# Recognizing a helix and a strand on the copper chaperone CopZ

A surface that combines a helix with an exposed strand poses a mixed chemical problem. Nonpolar side chains need cover, backbone amides need hydrogen-bond partners, and charged groups need compensation for any water they lose. The copper chaperone CopZ from an unclassified Massilia presented such a surface to a 67-residue minibinder.

Target sequence: MIHHSLQLASVLDVAGVIKVMDALRAVPGVDAVEAVSGERVVEVRFDQNRTSPQELGTVLARSGYPQQATRHAGGSCCGGCGG

Starting binder sequence: SHRAFFERLARRYGYSLAFALAILRRLRRAARRRGRSLRGVRYRADASRPPAEDMIDFLVSVMRRLQ

Backbone model:
Amino acid sequence: MIHHSLQLASVLDVAGVIKVMDALRAVPGVDAVEAVSGERVVEVRFDQNRTSPQELGTVLARSGYPQQATRHAGGSCCGGCGG
Amino acid sequence: SHRAFFERLARRYGYSLAFALAILRRLRRAARRRGRSLRGVRYRADASRPPAEDMIDFLVSVMRRLQ
Repeated sequence: MIHHSLQLASVLDVAGVIKVMDALRAVPGVDAVEAVSGERVVEVRFDQNRTSPQELGTVLARSGYPQQATRHAGGSCCGGCGG
Repeated sequence: SHRAFFERLARRYGYSLAFALAILRRLRRAARRRGRSLRGVRYRADASRPPAEDMIDFLVSVMRRLQ
């Protein structure tokens, strides 16, 4: 099991908390989920053999709760010279 | 009690996302009227607990912010 914090782009209101919890609980391998209204963080415990942080982030984004963008060195071109 | 009330409603109408959102819509309206904040309410879910119980715990916590 891995503990992971998902940083969302937007603050969760009480409706957002319910929706996020419902979406993440449906993912196979998720053991525990916690969120607080008024915050941007969702705490998840999951089985790394059944799911991943990227899959959980994708599920949330599809539900309308994308994660905060992570900036890579080198601007907008992902992978630069490695392509 | 508030918990017993929500449990009775959920048993009659079913435990669902739609049910929870309908309840929250009413609680948000009441909070606005009373000038109460609904920030800082924790929802905790665990695979060892029934999903419905976790949802009701959250709804009760939200309602307590109106008091």

In the starting complex, the binder's second and third helices met the target helix bearing V14, I18 and R25, while a binder strand paired with the target backbone at V33, A35 and S37. All structures and outcomes here came from prediction rather than measurement, and real binding may differ.

Each round mutated the template, the best design so far, which was replaced only when a variant improved on it.

## Round 1: L17→K and A45→G

All told, the variant carrying L17→K and A45→G was predicted to bind more strongly. In the binder's second helix, L17 had touched target I18, K19 and D22; lysine gave up I18 but formed a salt bridge with D22. In the strand, glycine lost alanine's contact with target R25 but kept the backbone hydrogen bond to V33, and binder Y43 gained a hydrogen bond to target R25. Neither mutation could be credited alone, and both entered the template.

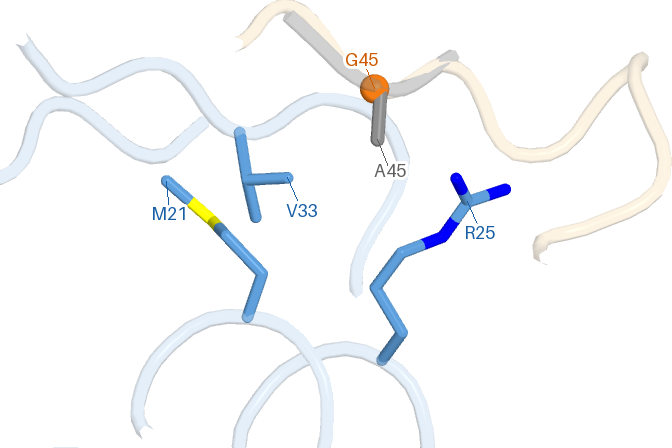
A45→G beside target M21, R25 and V33, with the old side chain in gray, the new in orange and target residues in blue. Throughout, dashed lines are the polar contacts of just the one model drawn; the text counts only contacts that most of the models share.

## Round 2: Y43→L

On this prediction, Y43→L would make binding weaker. From the binder strand, tyrosine had reached target V17, M21 and V33 and hydrogen-bonded to R25. Leucine retained V17, M21 and the backbone bond to A35, but lost V33 and R25. The smaller side chain probably filled the space between the target's helix and strand less well.

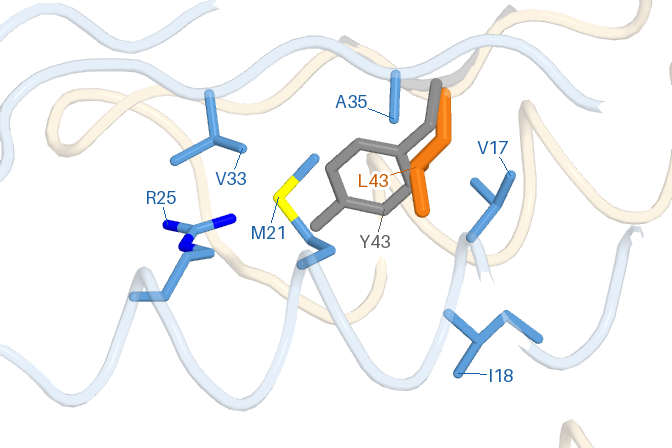
Y43→L with target V17, I18, M21, R25, V33 and A35.

## Round 3: L38→K

Set against the template, the L38→K variant was far inferior in predicted binding. The loop leucine had rested against target V14 and made a backbone hydrogen bond to S37, whereas lysine held no lasting contact. The binder shifted, bringing its F5 and F6 onto target I18. A charged side chain was apparently a poor substitute for this nonpolar anchor.

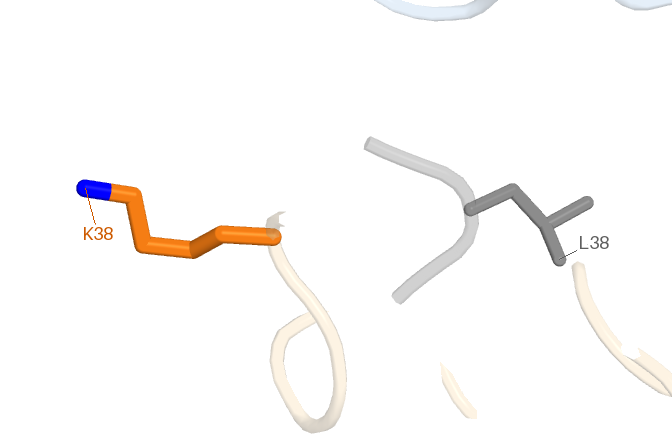
L38→K, with the old binder overlaid on the new pose and no target residue near enough to draw.

## Round 4: F58→Y

Per the model, F58→Y probably left recognition of the target intact. Both rings, projecting from the binder's third helix, lay against target V14, V17 and I18. The added hydroxyl bonded to the backbone of V14 without evident benefit, perhaps because the bond only repaid the cost of shedding water. The template kept F58.

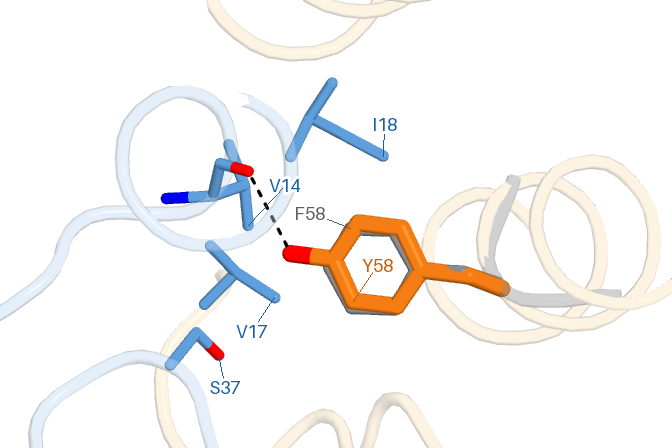
F58→Y with target V14, V17, I18 and S37.

## Round 5: Y43→R

Y43→R seemed to diminish predicted affinity greatly. The variant could not be placed reliably on the target, so its contacts were unknown. Arginine would plausibly have put a positive charge among target V17, M21 and V33 and close to R25, an unwelcoming setting compared with what the neutral ring experienced.

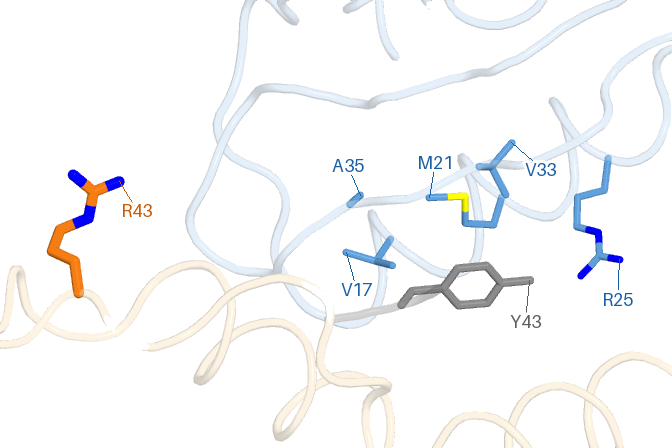
Y43→R, with the variant overlaid on the earlier design's pose beside target V17, M21, R25, V33 and A35.

## Round 6: G40→S

All told, the G40→S variant was expected to bind far more weakly. Serine preserved glycine's hydrogen bonding to target S37 at the start of the binder strand, so the local contacts did not explain the loss. Elsewhere, binder K17 and A20 lost contacts with the target helix while F5 and F6 gained them. A side chain here may have strained the backbone.

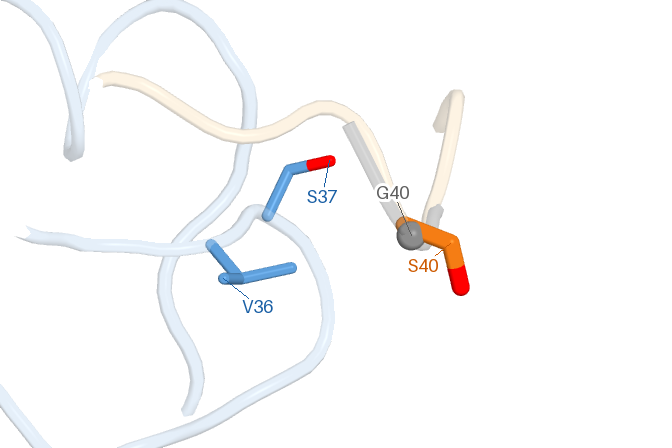
G40→S beside target V36 and S37.

## Round 7: F58→W

On this prediction, F58→W would weaken binding. Tryptophan touched the same target residues as phenylalanine, V14, V17 and I18, but binder Y43 lost its links to target R25 and V33, and binder K17 no longer touched target K19. The larger ring may have crowded its neighbours.

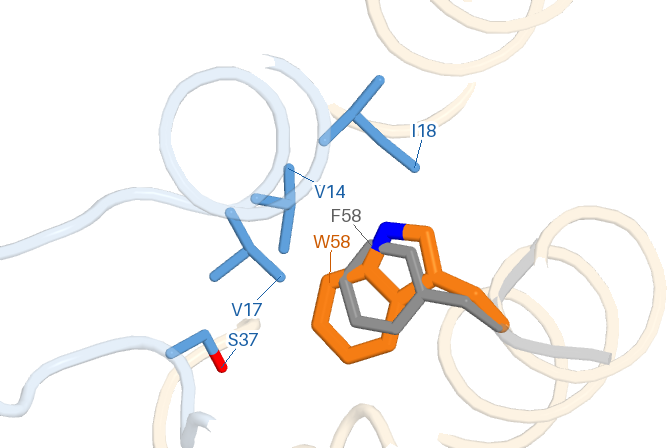
F58→W with target V14, V17, I18 and S37.

## Round 8: R42→I

The R42→I variant was compared with the template, and its computed binding was far inferior. Isoleucine still lay across target E34 and V36, but could not reproduce arginine's salt bridge to E34. Several contacts from the binder's second helix also disappeared. Nonpolar contact alone was apparently insufficient at this strand position.

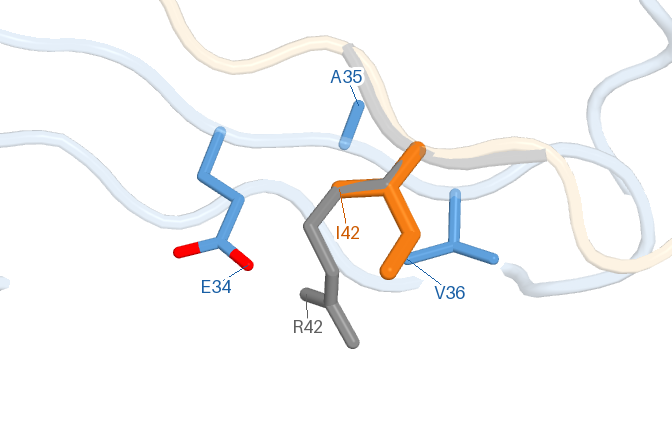
R42→I opposite target E34, A35 and V36.

## Round 9: R28→F

Per the model, R28→F probably impaired recognition. From the binder's second helix, arginine had paired with target D13 and brushed V14. Phenylalanine maintained neither contact, which suggested that the position called for a flexible side chain with a positive tip.

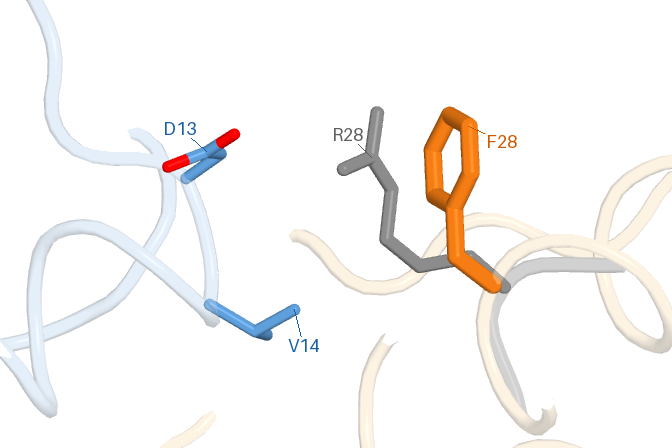
R28→F near target D13 and V14.

## Round 10: D54→Q

D54→Q seemed to lower affinity in the model. Aspartate in the binder's third helix had formed a salt bridge with target R25, which glutamine only grazed. A neutral amide can accept hydrogen bonds, but the loss of the opposite charge probably mattered here.

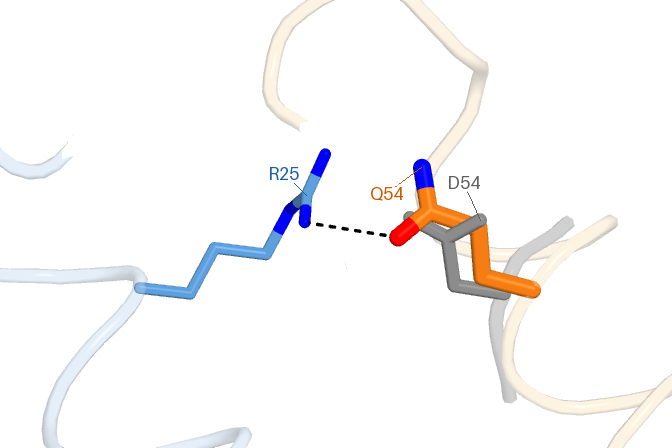
D54→Q beside target R25.

## Round 11: G40→A and A47→L

All told, the variant with G40→A and A47→L was predicted to bind far more weakly. Alanine kept the hydrogen bonding to target S37. Leucine, in the loop after the binder strand, kept the bond to target D31 and added contacts with R25 and V30, while binder D46 lost its backbone bond to R25. The serine result cast suspicion on position 40, but the two effects could not be separated.

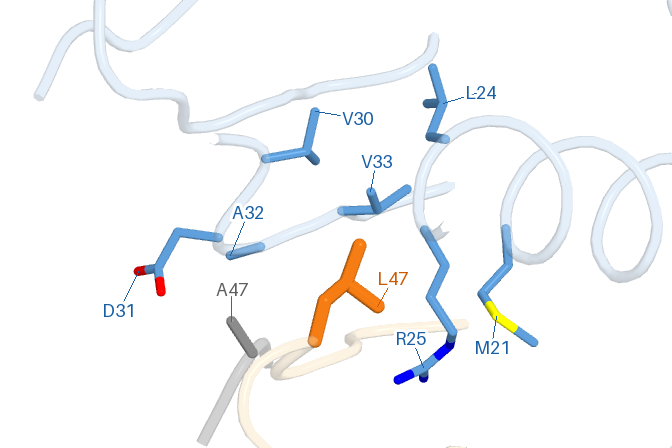
A47→L near target M21, R25, V30, D31 and V33.

## Round 12: L24→M

On this prediction, L24→M would make binding stronger. Both side chains reached from the binder's second helix to target V14 and I18, so the list of partners did not explain the gain; unbranched methionine may simply have fitted them more closely. Binder Y43 also gained target I18 while losing V33 and the R25 hydrogen bond, suggesting that this bond was dispensable. M24 joined K17 and G45 in the template.

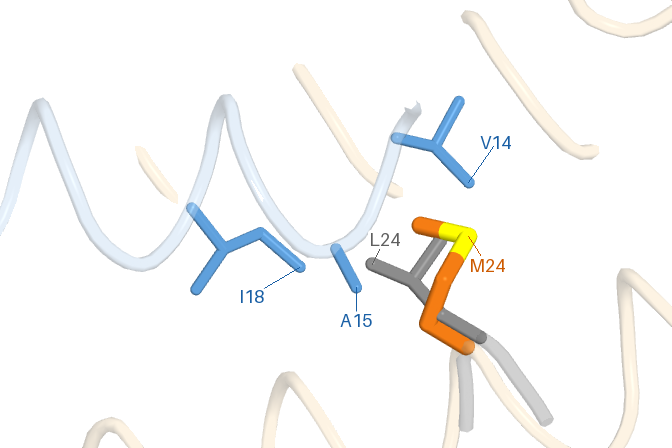
L24→M against target V14, A15 and I18.

## Round 13: F58→V

Set against the new template, the F58→V variant was far inferior in modelled binding. Where the ring had spanned target V14, V17 and I18, valine scarcely reached I18. Binder V41 picked up a contact with target V14, but the short side chain probably left much of the nonpolar patch uncovered.

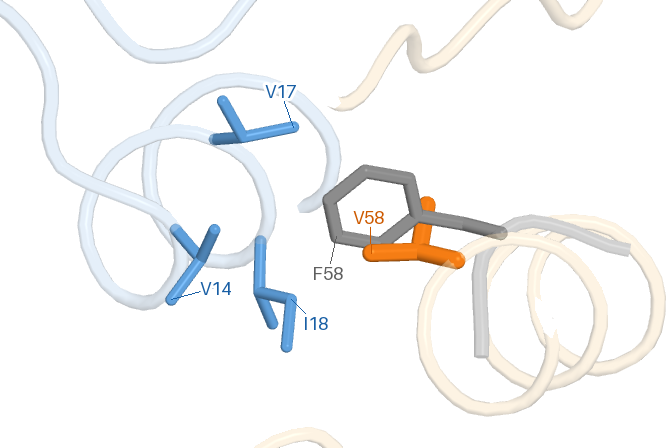
F58→V facing target V14, V17 and I18.

## Round 14: R44→M and F58→T

Per the model, R44→M with F58→T probably impaired recognition severely. No dependable placement of the binder emerged. The mutations removed both a strand arginine that had touched target E34 and the ring over V14, V17 and I18. Given the valine result, the similarly small threonine might have sufficed to cause the loss, although the share of R44→M remained unknown.

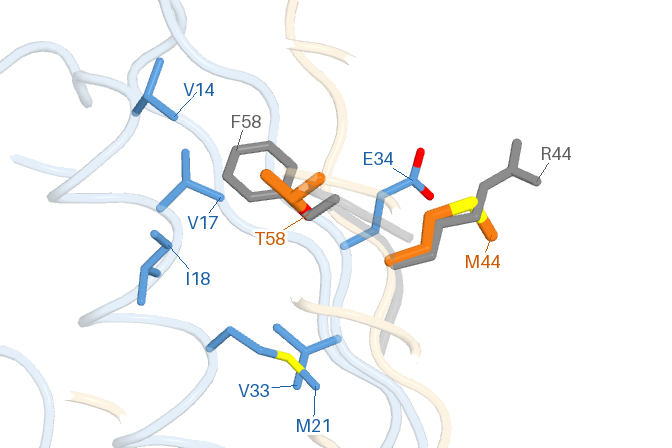
R44→M and F58→T with target V14, V17, I18, M21, V33 and E34.

## Round 15: R28→F and R44→N

R28→F with R44→N seemed to reduce predicted affinity sharply. Phenylalanine again failed to hold target D13 or V14, and asparagine only skimmed V33 and E34. Binder K17 also lost its salt bridge to target D22. The drop exceeded that of R28→F alone, hinting at a role for binder R44, although the template had changed in between.

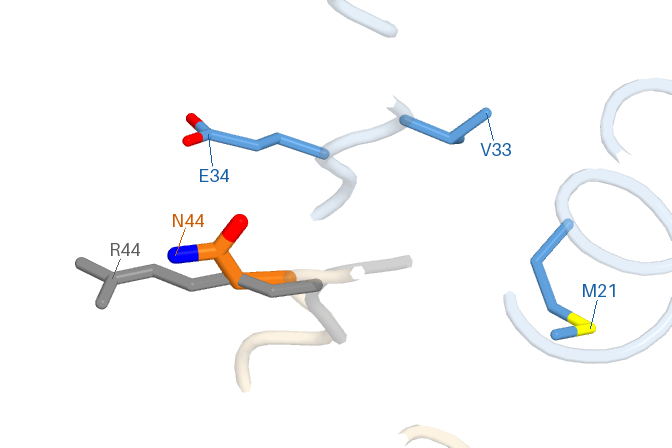
R44→N beside target M21, V33 and E34.

## Round 16: L21→F

All told, the L21→F variant was computed to bind far more weakly. Both residues, in the binder's second helix, touched target A15, I18 and K19, so the contacts offered no explanation. The rigid ring may have been too bulky for the space between the two helices.

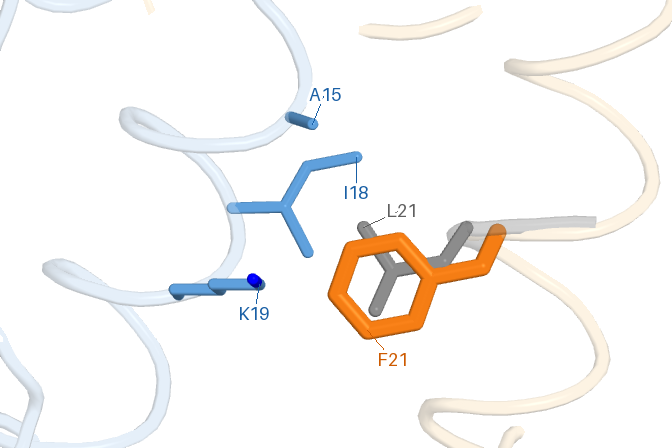
L21→F against target A15, I18 and K19.

## Round 17: G45→S

On this prediction, G45→S would make binding weaker. Serine kept the strand's backbone bond to target V33 and gained contact and a hydrogen bond with R25, but binder R49 lost its backbone bond to that arginine. As round 1 had hinted, target R25 may have settled better with no side chain at binder position 45.

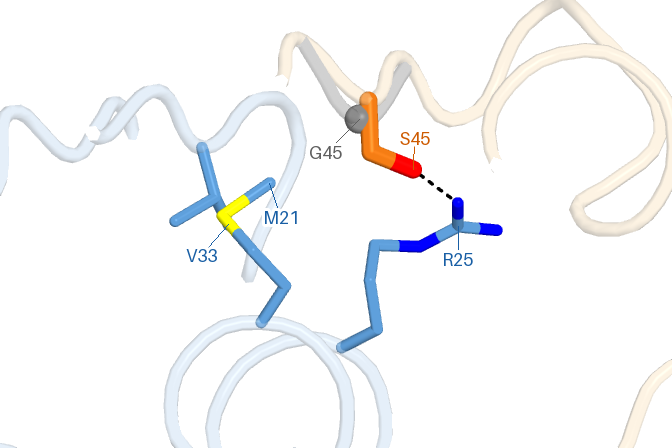
G45→S near target M21, R25 and V33.

## Round 18: K17→E and R42→F

Measured against the template within the model, the variant with K17→E and R42→F was far inferior in predicted binding. Glutamate lost hold of target K19 and D22, plausibly repelled by the aspartate. Phenylalanine left target E34 and V36 for R25 and V33, bonding to the V33 backbone as though the strand had slipped. Each mutation removed a salt bridge, and neither could be blamed alone.

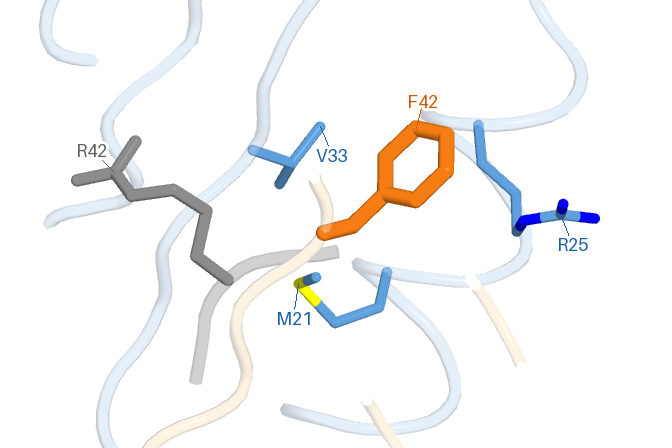
R42→F, with the old binder overlaid on the new pose near target M21, R25 and V33.

## Round 19: P51→Q

Per the model, P51→Q probably impaired recognition greatly. Proline in the binder's third helix had leaned against target R25, whereas glutamine made no persistent contact. Binder D46 also lost its backbone bond to target R25, and binder R42 and Y43 each lost a contact. Proline's rigidity may have organized this end of the interface.

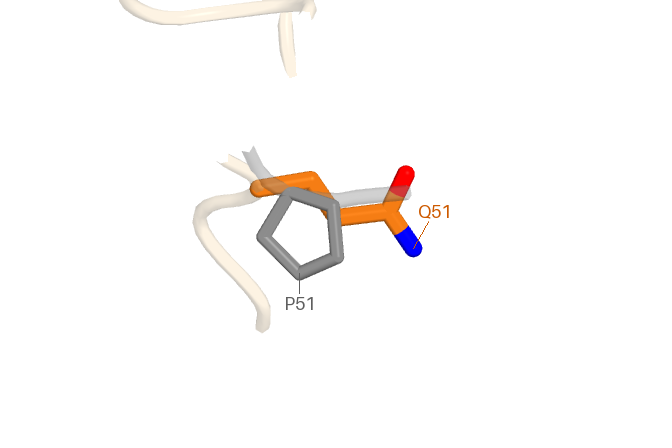
P51→Q, with the old binder overlaid on the new pose and no target residue within drawing range.

## What the target asked of a binder

The best design was the template from round 12, carrying L17→K, L24→M and A45→G. It was predicted to bind far better than the starting design, with a confidently modelled interface.

Final binder sequence: SHRAFFERLARRYGYSKAFALAIMRRLRRAARRRGRSLRGVRYRGDASRPPAEDMIDFLVSVMRRLQ

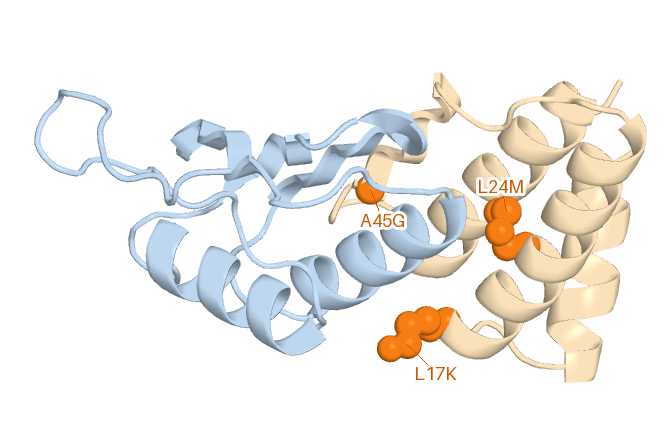
The final complex, with the target in pale blue, the binder in pale orange and the side chains that differ from the start as orange spheres.

The predictions favored closely fitted nonpolar cover over target V14, V17, I18 and M21. On the binder, this meant leucine at 21 and 38, methionine at 24, tyrosine at 43, and phenylalanine or tyrosine at 58. Around that core they favored opposite charges: binder R28 with target D13, R42 with E34, D54 with R25 and, on less direct evidence, K17 with D22. Along the paired strand they favored glycine at binder positions 40 and 45, with proline at 51 beside target R25.

The changes to avoid, by these predictions, were positive charges at binder positions 38 and 43, excess bulk at 21 or 58, small side chains at 58, side chains at the strand glycines, and neutral replacements for the salt-bridging residues. An extra hydrogen bond did not by itself improve predicted binding; fit and charge pairing were the better guides.